Side-chain replacements in a minibinder against Immunity repressor

Target, Immunity repressor: MPVISGLTDALLVKSFHRGLTDKAIAEEFGISVQAVSKRRMKLGLVRKPISRKVNEGLAARWSIWAPKEGTGHHNAYSAKALKVWLRMRLGDATLSAEQKNLALQWEGRLRDRETVLCYDPNRSEGWYYRPRTERDGRLVIDWPGDLPFPSEEFKRALELPPA

Starting binder: NREVRRRIRRLFARAVADGLDDDDAWRDVLYRLPDYSRASGYDIDYILDVAYEMKDEFYAARR

Folding the sequences together gives this model.
């Protein structure tokens, strides 16, 4: 006897627009993640992953993620923490509790130490922190004054929220 | 199909090179498959079946 799920196209559309992941939908309706993905894509329900938006936005500031230079700087703790923090700031539903905790701890250190994250490809580790100045405003990374932001949404995500 | 598998492998490799970890890279691949389906003429169901067959291959290769 075939298994008939309660996941209608209308429910799938609603679930997708609520921001539920394929995994969450699959768990709720008792079907495979693959089945959710196939139905979702046949209905044209697609959106750019927030992790991709973060990488594209950061590429406007630093190009370390594009070339195969072999530095390893894109894998450094500070690079990973920044990416996870920006995903949290942009509302990424796929973050684990551990990732959210890492992001909050990193944010707290920036606030407590009053520092801004910087990058220099000539440094062995690449990444370093410097004291915050008034020109930084609430930004968490060193952003040149003459460099446009990719979007207002991304600029706001880069700003340290109030404590 | 060797052609479909090669394209999916290339999409995953690009996402990893762009700095996405395994789960993020996988989500990025899935995001791009509808465009590939339209450009190639291959049915999206077929492409997804191939992609999911390959999912374990990608995670195993990175262990």

All structures, and every effect of a sequence change described here, came from computer predictions rather than measurements.

Step 1. R32T gave a predicted loss. In helix 2 of the parent (the best design so far), Arg32 sat close to the like-charged target Arg52, which threonine hardly reached. Binder Tyr31 gained contact with Arg52, but binder Asp18 lost its packing and salt bridge there, plus a backbone hydrogen bond to target Asn55. Those losses may have outweighed any relief from repulsion.

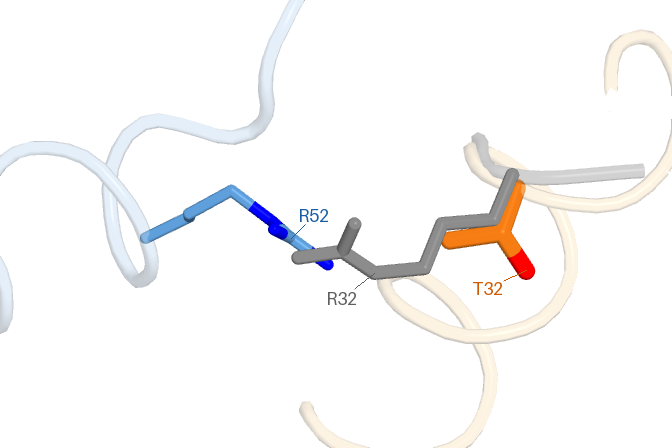
R32T beside target Arg52, with the old side chain gray, the new one orange and target residues blue. Dashes in these pictures mark polar contacts in a single prediction; the discussion ignores those that don't recur across predictions.

Step 2. R32E left computed binding about level, and the parent stayed. Glutamate packed against target Arg52 and formed a salt bridge with it, and new hydrogen bonds reached target Lys83 and Gln99. Binder Asp18 lost the same contacts as in step 1, so the gains probably only paid for the losses.

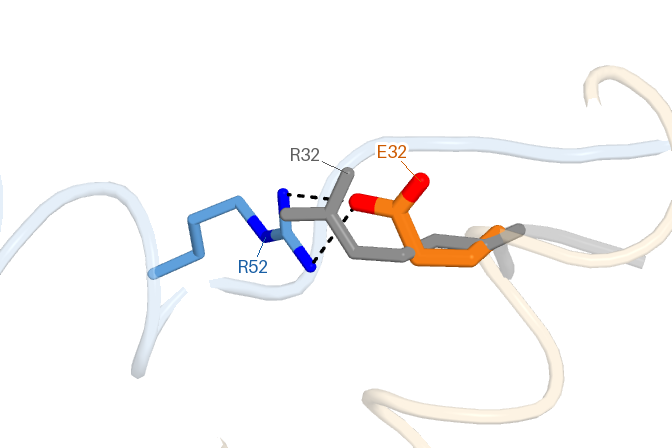
R32E beside target Arg52.

Step 3. A15L ranked far worse. Ala15, in binder helix 1, had only grazed target Arg52, and with leucine the complex could not be modelled reliably. The site may lack room for a larger side chain, though no contacts were available to show this.

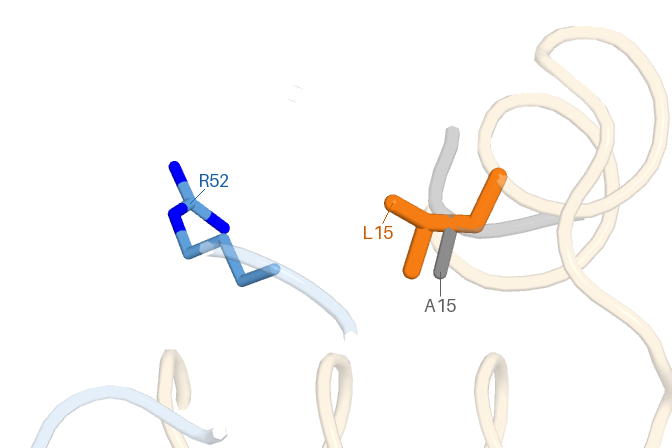
A15L near target Arg52.

Step 4. D28E brought a large predicted loss. Asp28, in binder helix 2, had formed a salt bridge with target Arg52. Glutamate kept the charge and added just one methylene group, yet no dependable binding arrangement emerged, suggesting that the carboxylate's exact placement mattered.

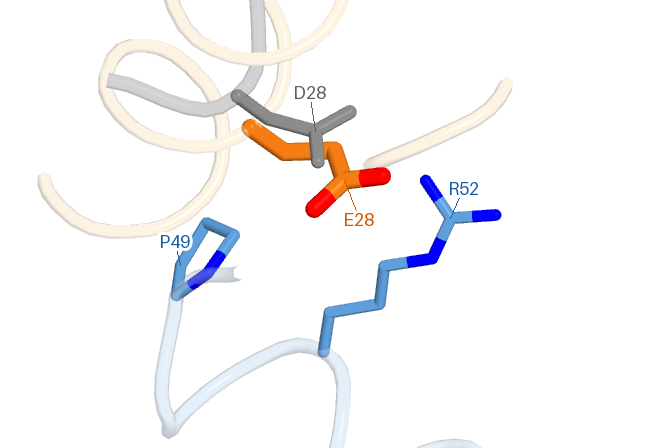
D28E with target Pro49 and Arg52.

Step 5. With L48K, computed binding fell sharply and the binder's position became uncertain. Leu48, in binder helix 3, had rested against target Lys38 and Met41. A positive charge would plausibly be unwelcome in this nonpolar contact beside another lysine.

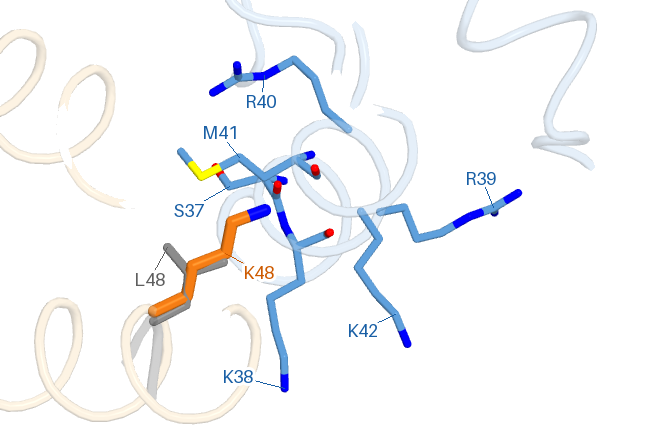
The L48K variant laid onto the earlier design's pose, with target Ser37 through Lys42.

Step 6. L30Y weakened predicted binding. Leu30, in binder helix 2, had packed against target Met41, whereas tyrosine made only marginal contact. The flat, rigid ring apparently could not follow the methionine as closely as leucine did.

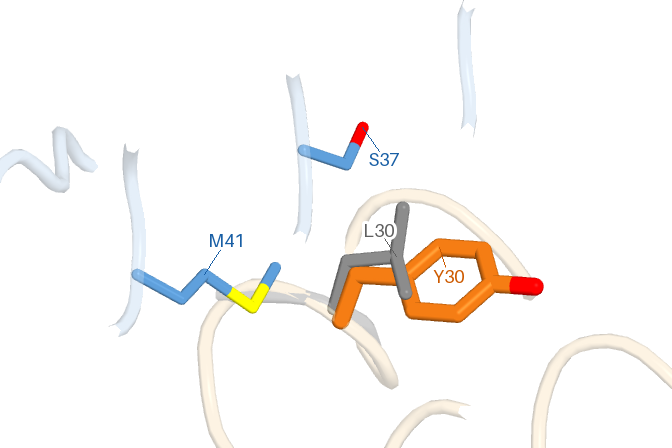
L30Y with target Ser37 and Met41.

Step 7. R27Q produced a predicted gain and became the parent. Arg27, in binder helix 2, had packed against and hydrogen-bonded to target Thr94, but lay near the positive target Arg87. Neutral glutamine settled against target Pro49 instead, while binder Leu48 and Tyr52 picked up target Ser37 and Val33, respectively. Removing the repulsion and improving the packing seem to have been worth more than the Thr94 contacts.

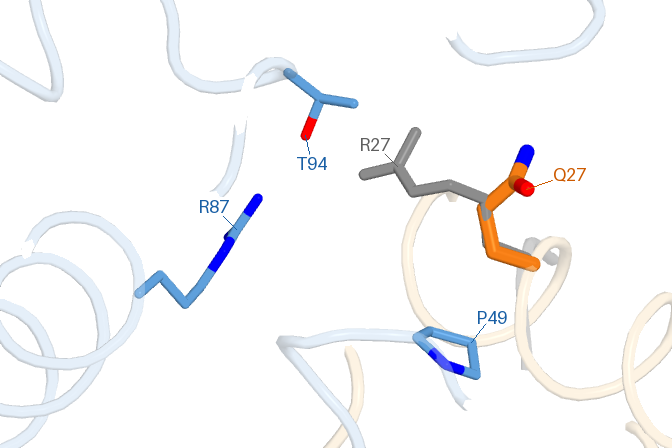
R27Q with target Pro49, Arg87 and Thr94.

Step 8. Y52A ranked far below the new parent. Tyr52, in binder helix 3, had covered target Val33, Gln34 and Ser37 and hydrogen-bonded to the serine. Alanine held no lasting contact, and binder Asp45, Leu48 and Asp49 each lost an interaction too. Despite some new packing elsewhere, the ring appeared necessary to seat this helix.

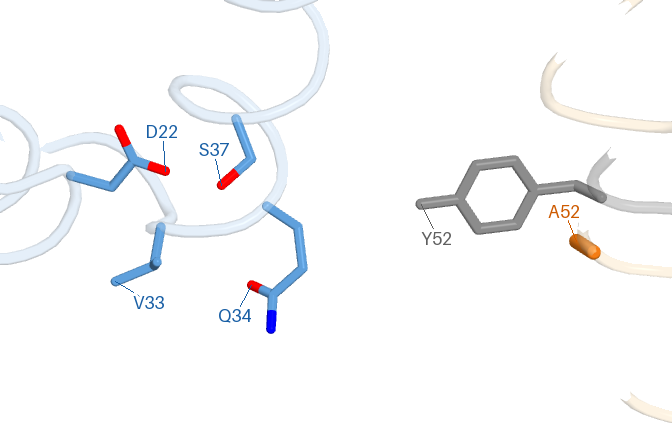
Y52A with target Val33, Gln34 and Ser37.

Step 9. Computed binding went down steeply with Y31Q. Tyr31, in binder helix 2, had lain along the target loop of Val46, Arg47, Lys48 and Pro49, but glutamine touched only Val46. A new salt bridge from binder Asp21 to target Arg87 did not rescue it, probably because a slim polar side chain could not replace the broad aromatic surface.

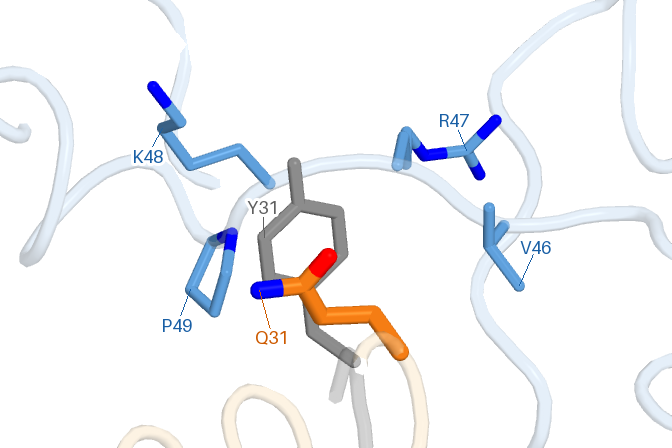
Y31Q with target Val46, Arg47, Lys48 and Pro49.

Step 10. Y52F was a predicted loss, though a milder one than alanine. Phenylalanine still packed against target Gln34 and Ser37, but lost the Val33 contact and, lacking a hydroxyl, the hydrogen bond to Ser37. Binder Ile44, Asp45 and Leu48 also shed contacts. Both the ring and its hydroxyl therefore seemed to contribute.

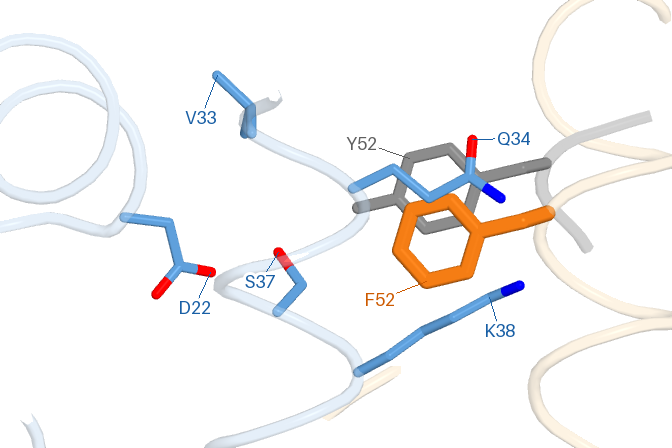
Y52F with target Val33, Gln34 and Ser37.

Step 11. L48W made predicted binding much weaker. Tryptophan kept leucine's contacts with target Ser37, Lys38 and Met41 and added Gln34. However, binder Asp49 lost its hydrogen bond to target Gln34, and binder Tyr52 lost both its bond to Ser37 and its packing on Val33. The bulky indole probably gained its own contact at its neighbors' expense.

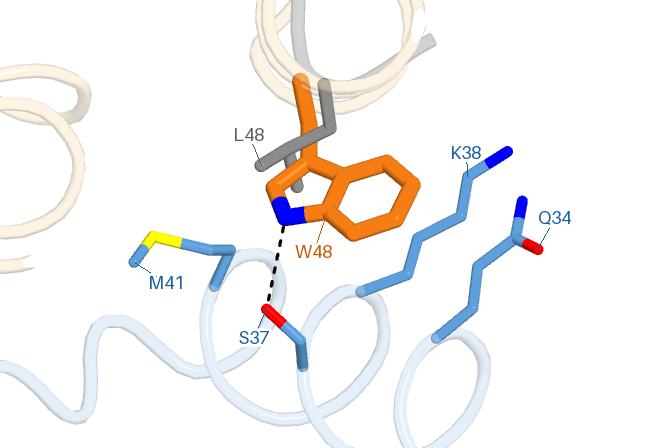
L48W with target Gln34, Ser37, Lys38 and Met41.

Step 12. D28Y ranked worse. Tyrosine packed against target Arg52 but could not supply aspartate's salt bridge, and binder Asp18 stopped packing against that arginine. Together with step 4, this suggested that the site favored a side chain both short and acidic.

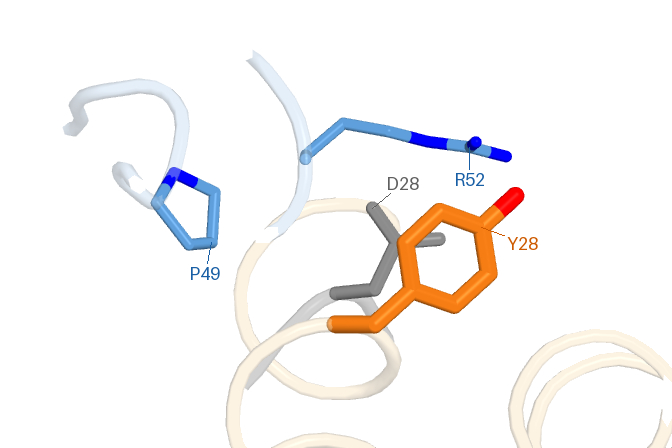
D28Y with target Pro49 and Arg52.

Step 13. Y52T caused a large predicted loss, leaving no trustworthy model of the complex. Threonine has a hydroxyl, but on a much shorter side chain. It presumably could neither reach target Ser37 as tyrosine had nor cover Val33 and Gln34.

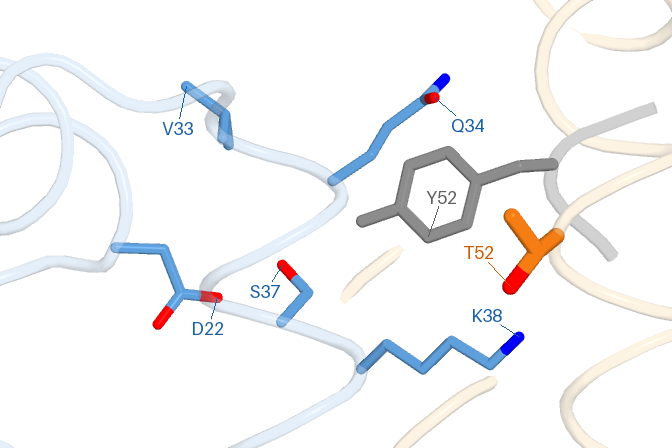
Y52T with target Val33, Gln34 and Ser37.

Step 14. D24N made little difference to computed binding and was not kept. Asp24, in binder helix 2, had packed against target Ser51 and formed a salt bridge with target Arg87. Asparagine retained the packing and hydrogen-bonded to both residues, so the negative charge appeared dispensable.

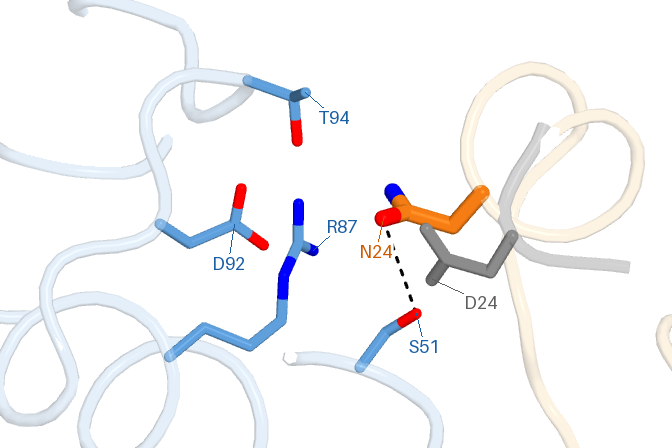
D24N with target Ser51 and Arg87.

Step 15. D45E ranked about even with the parent, which was retained. Asp45, in binder helix 3, had packed against target Lys38 and paired with the charge of target Lys42. Glutamate preserved both interactions and added packing on Lys42, while binder Tyr52 lost touch with target Val33. The flexible lysines could probably accommodate either length of acid.

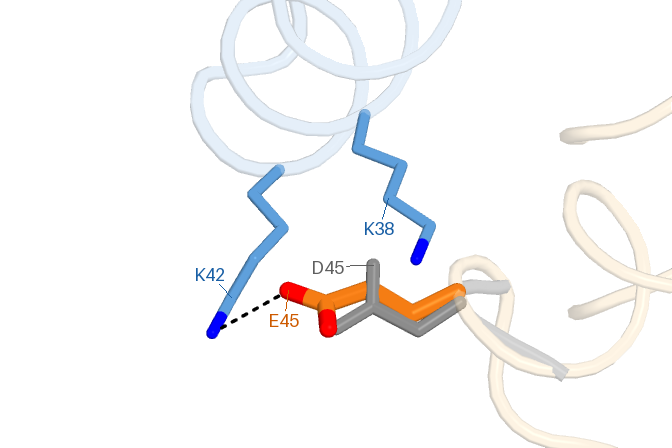
D45E with target Lys38 and Lys42.

Step 16. D24A strengthened predicted binding and joined R27Q in the parent. Alanine gave up the salt bridge and scarcely contacted target Ser51 or Arg87. Instead, Asp21 in the adjacent binder loop formed a salt bridge with Arg87 and a hydrogen bond to target Gln99, although binder Asp18 and Pro34 lost some packing. Since asparagine had brought no gain, alanine's small size or helix preference probably mattered more than the removal of charge.

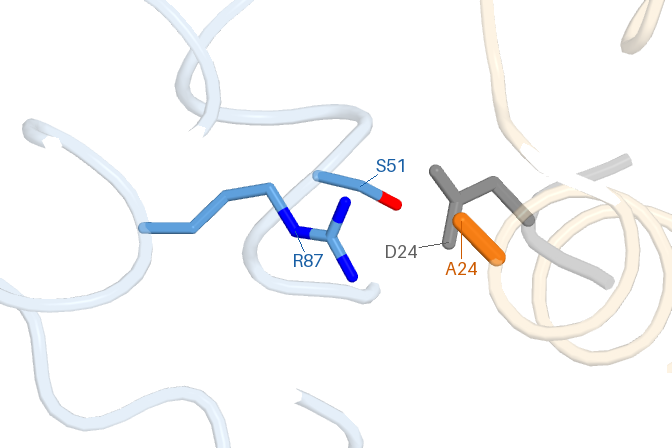
D24A with target Ser51 and Arg87.

Step 17. Computed binding went up with L48V, which was carried forward. Valine no longer reached target Ser37 but stayed against Lys38 and Met41, and binder Asp49 gained packing on Lys38. A compact nonpolar side chain may have let the helices sit closer, consistent with the poor showing of lysine and tryptophan here.

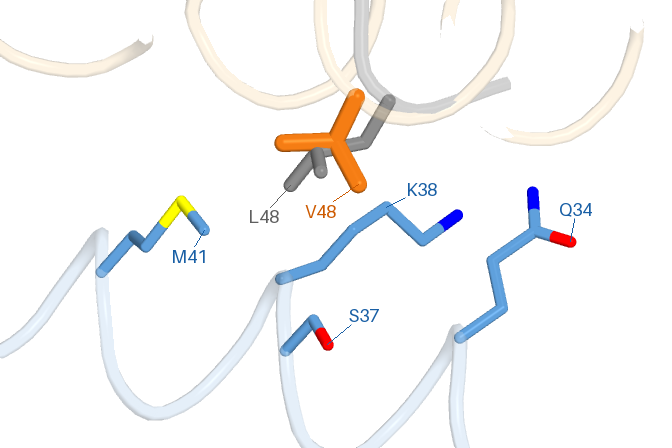
L48V with target Gln34, Ser37, Lys38 and Met41.

Step 18. D45E, now tested alongside Ala24 and Val48, again left predicted binding essentially unchanged, and aspartate stayed. Both acids packed against target Lys38 and Lys42, but this time glutamate lacked the salt bridge to Lys42. The contacts did not explain why that loss cost so little.

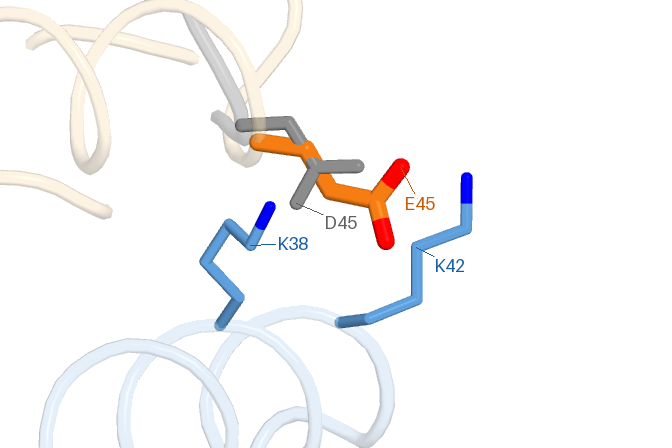
D45E in the later parent, with target Lys38 and Lys42.

Step 19. D18E ranked about the same and was not adopted. At this position in binder helix 1, both acids made a salt bridge with target Arg52 and a backbone hydrogen bond to target Asn55. Unlike position 28, which faced the same arginine, this site seemed able to absorb the extra length.

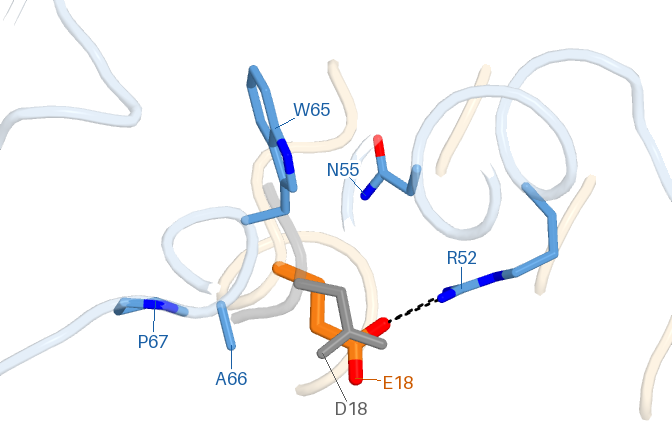
D18E with target Arg52 and Asn55.

The best design overall carried D24A/R27Q/L48V and ranked far better than the start, with a confidently predicted interface.

Final binder: NREVRRRIRRLFARAVADGLDDDAAWQDVLYRLPDYSRASGYDIDYIVDVAYEMKDEFYAARR

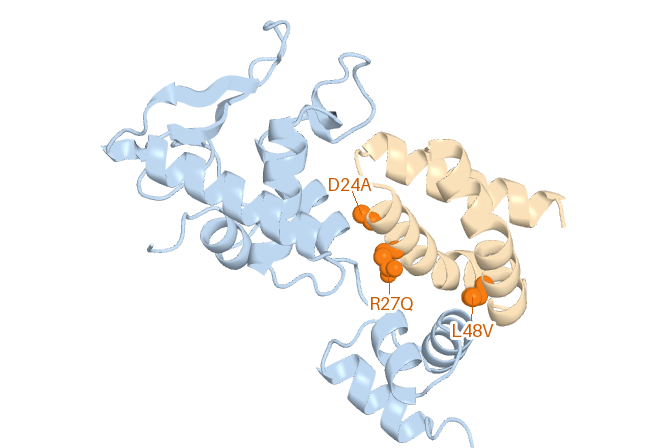
The whole final complex, with the target pale blue, the binder pale orange and the side chains that differ from the start as orange spheres.

For this target, the predictions favored tyrosines at binder positions 31 and 52, the first spread along the target's Val46 to Pro49 loop and the second covering Gln34 and Ser37 with its hydroxyl bonded to the serine. Around target Met41 they favored modest aliphatic side chains, namely Leu30 and Val48, with binder Pro34 and Ile44 completing the patch.

Acids met the target's positive residues: binder Asp18 and Asp28 at Arg52, Asp21 at Arg87, Asp45 at Lys42 and Asp49 at Lys38. Position 28 did best with aspartate, while 18 and 45 tolerated glutamate. Near target Arg87, the predictions preferred a small residue at binder position 24 and neutral glutamine over arginine at 27.

The changes to avoid, by these predictions, were added bulk at binder positions 15, 30 and 48, a positive charge at 48, and loss of either interface tyrosine. Removing the like charge at position 32 brought no benefit either, and both replacements there came with the loss of binder Asp18's contacts, so a promising new contact should always be weighed against what its neighbors give up.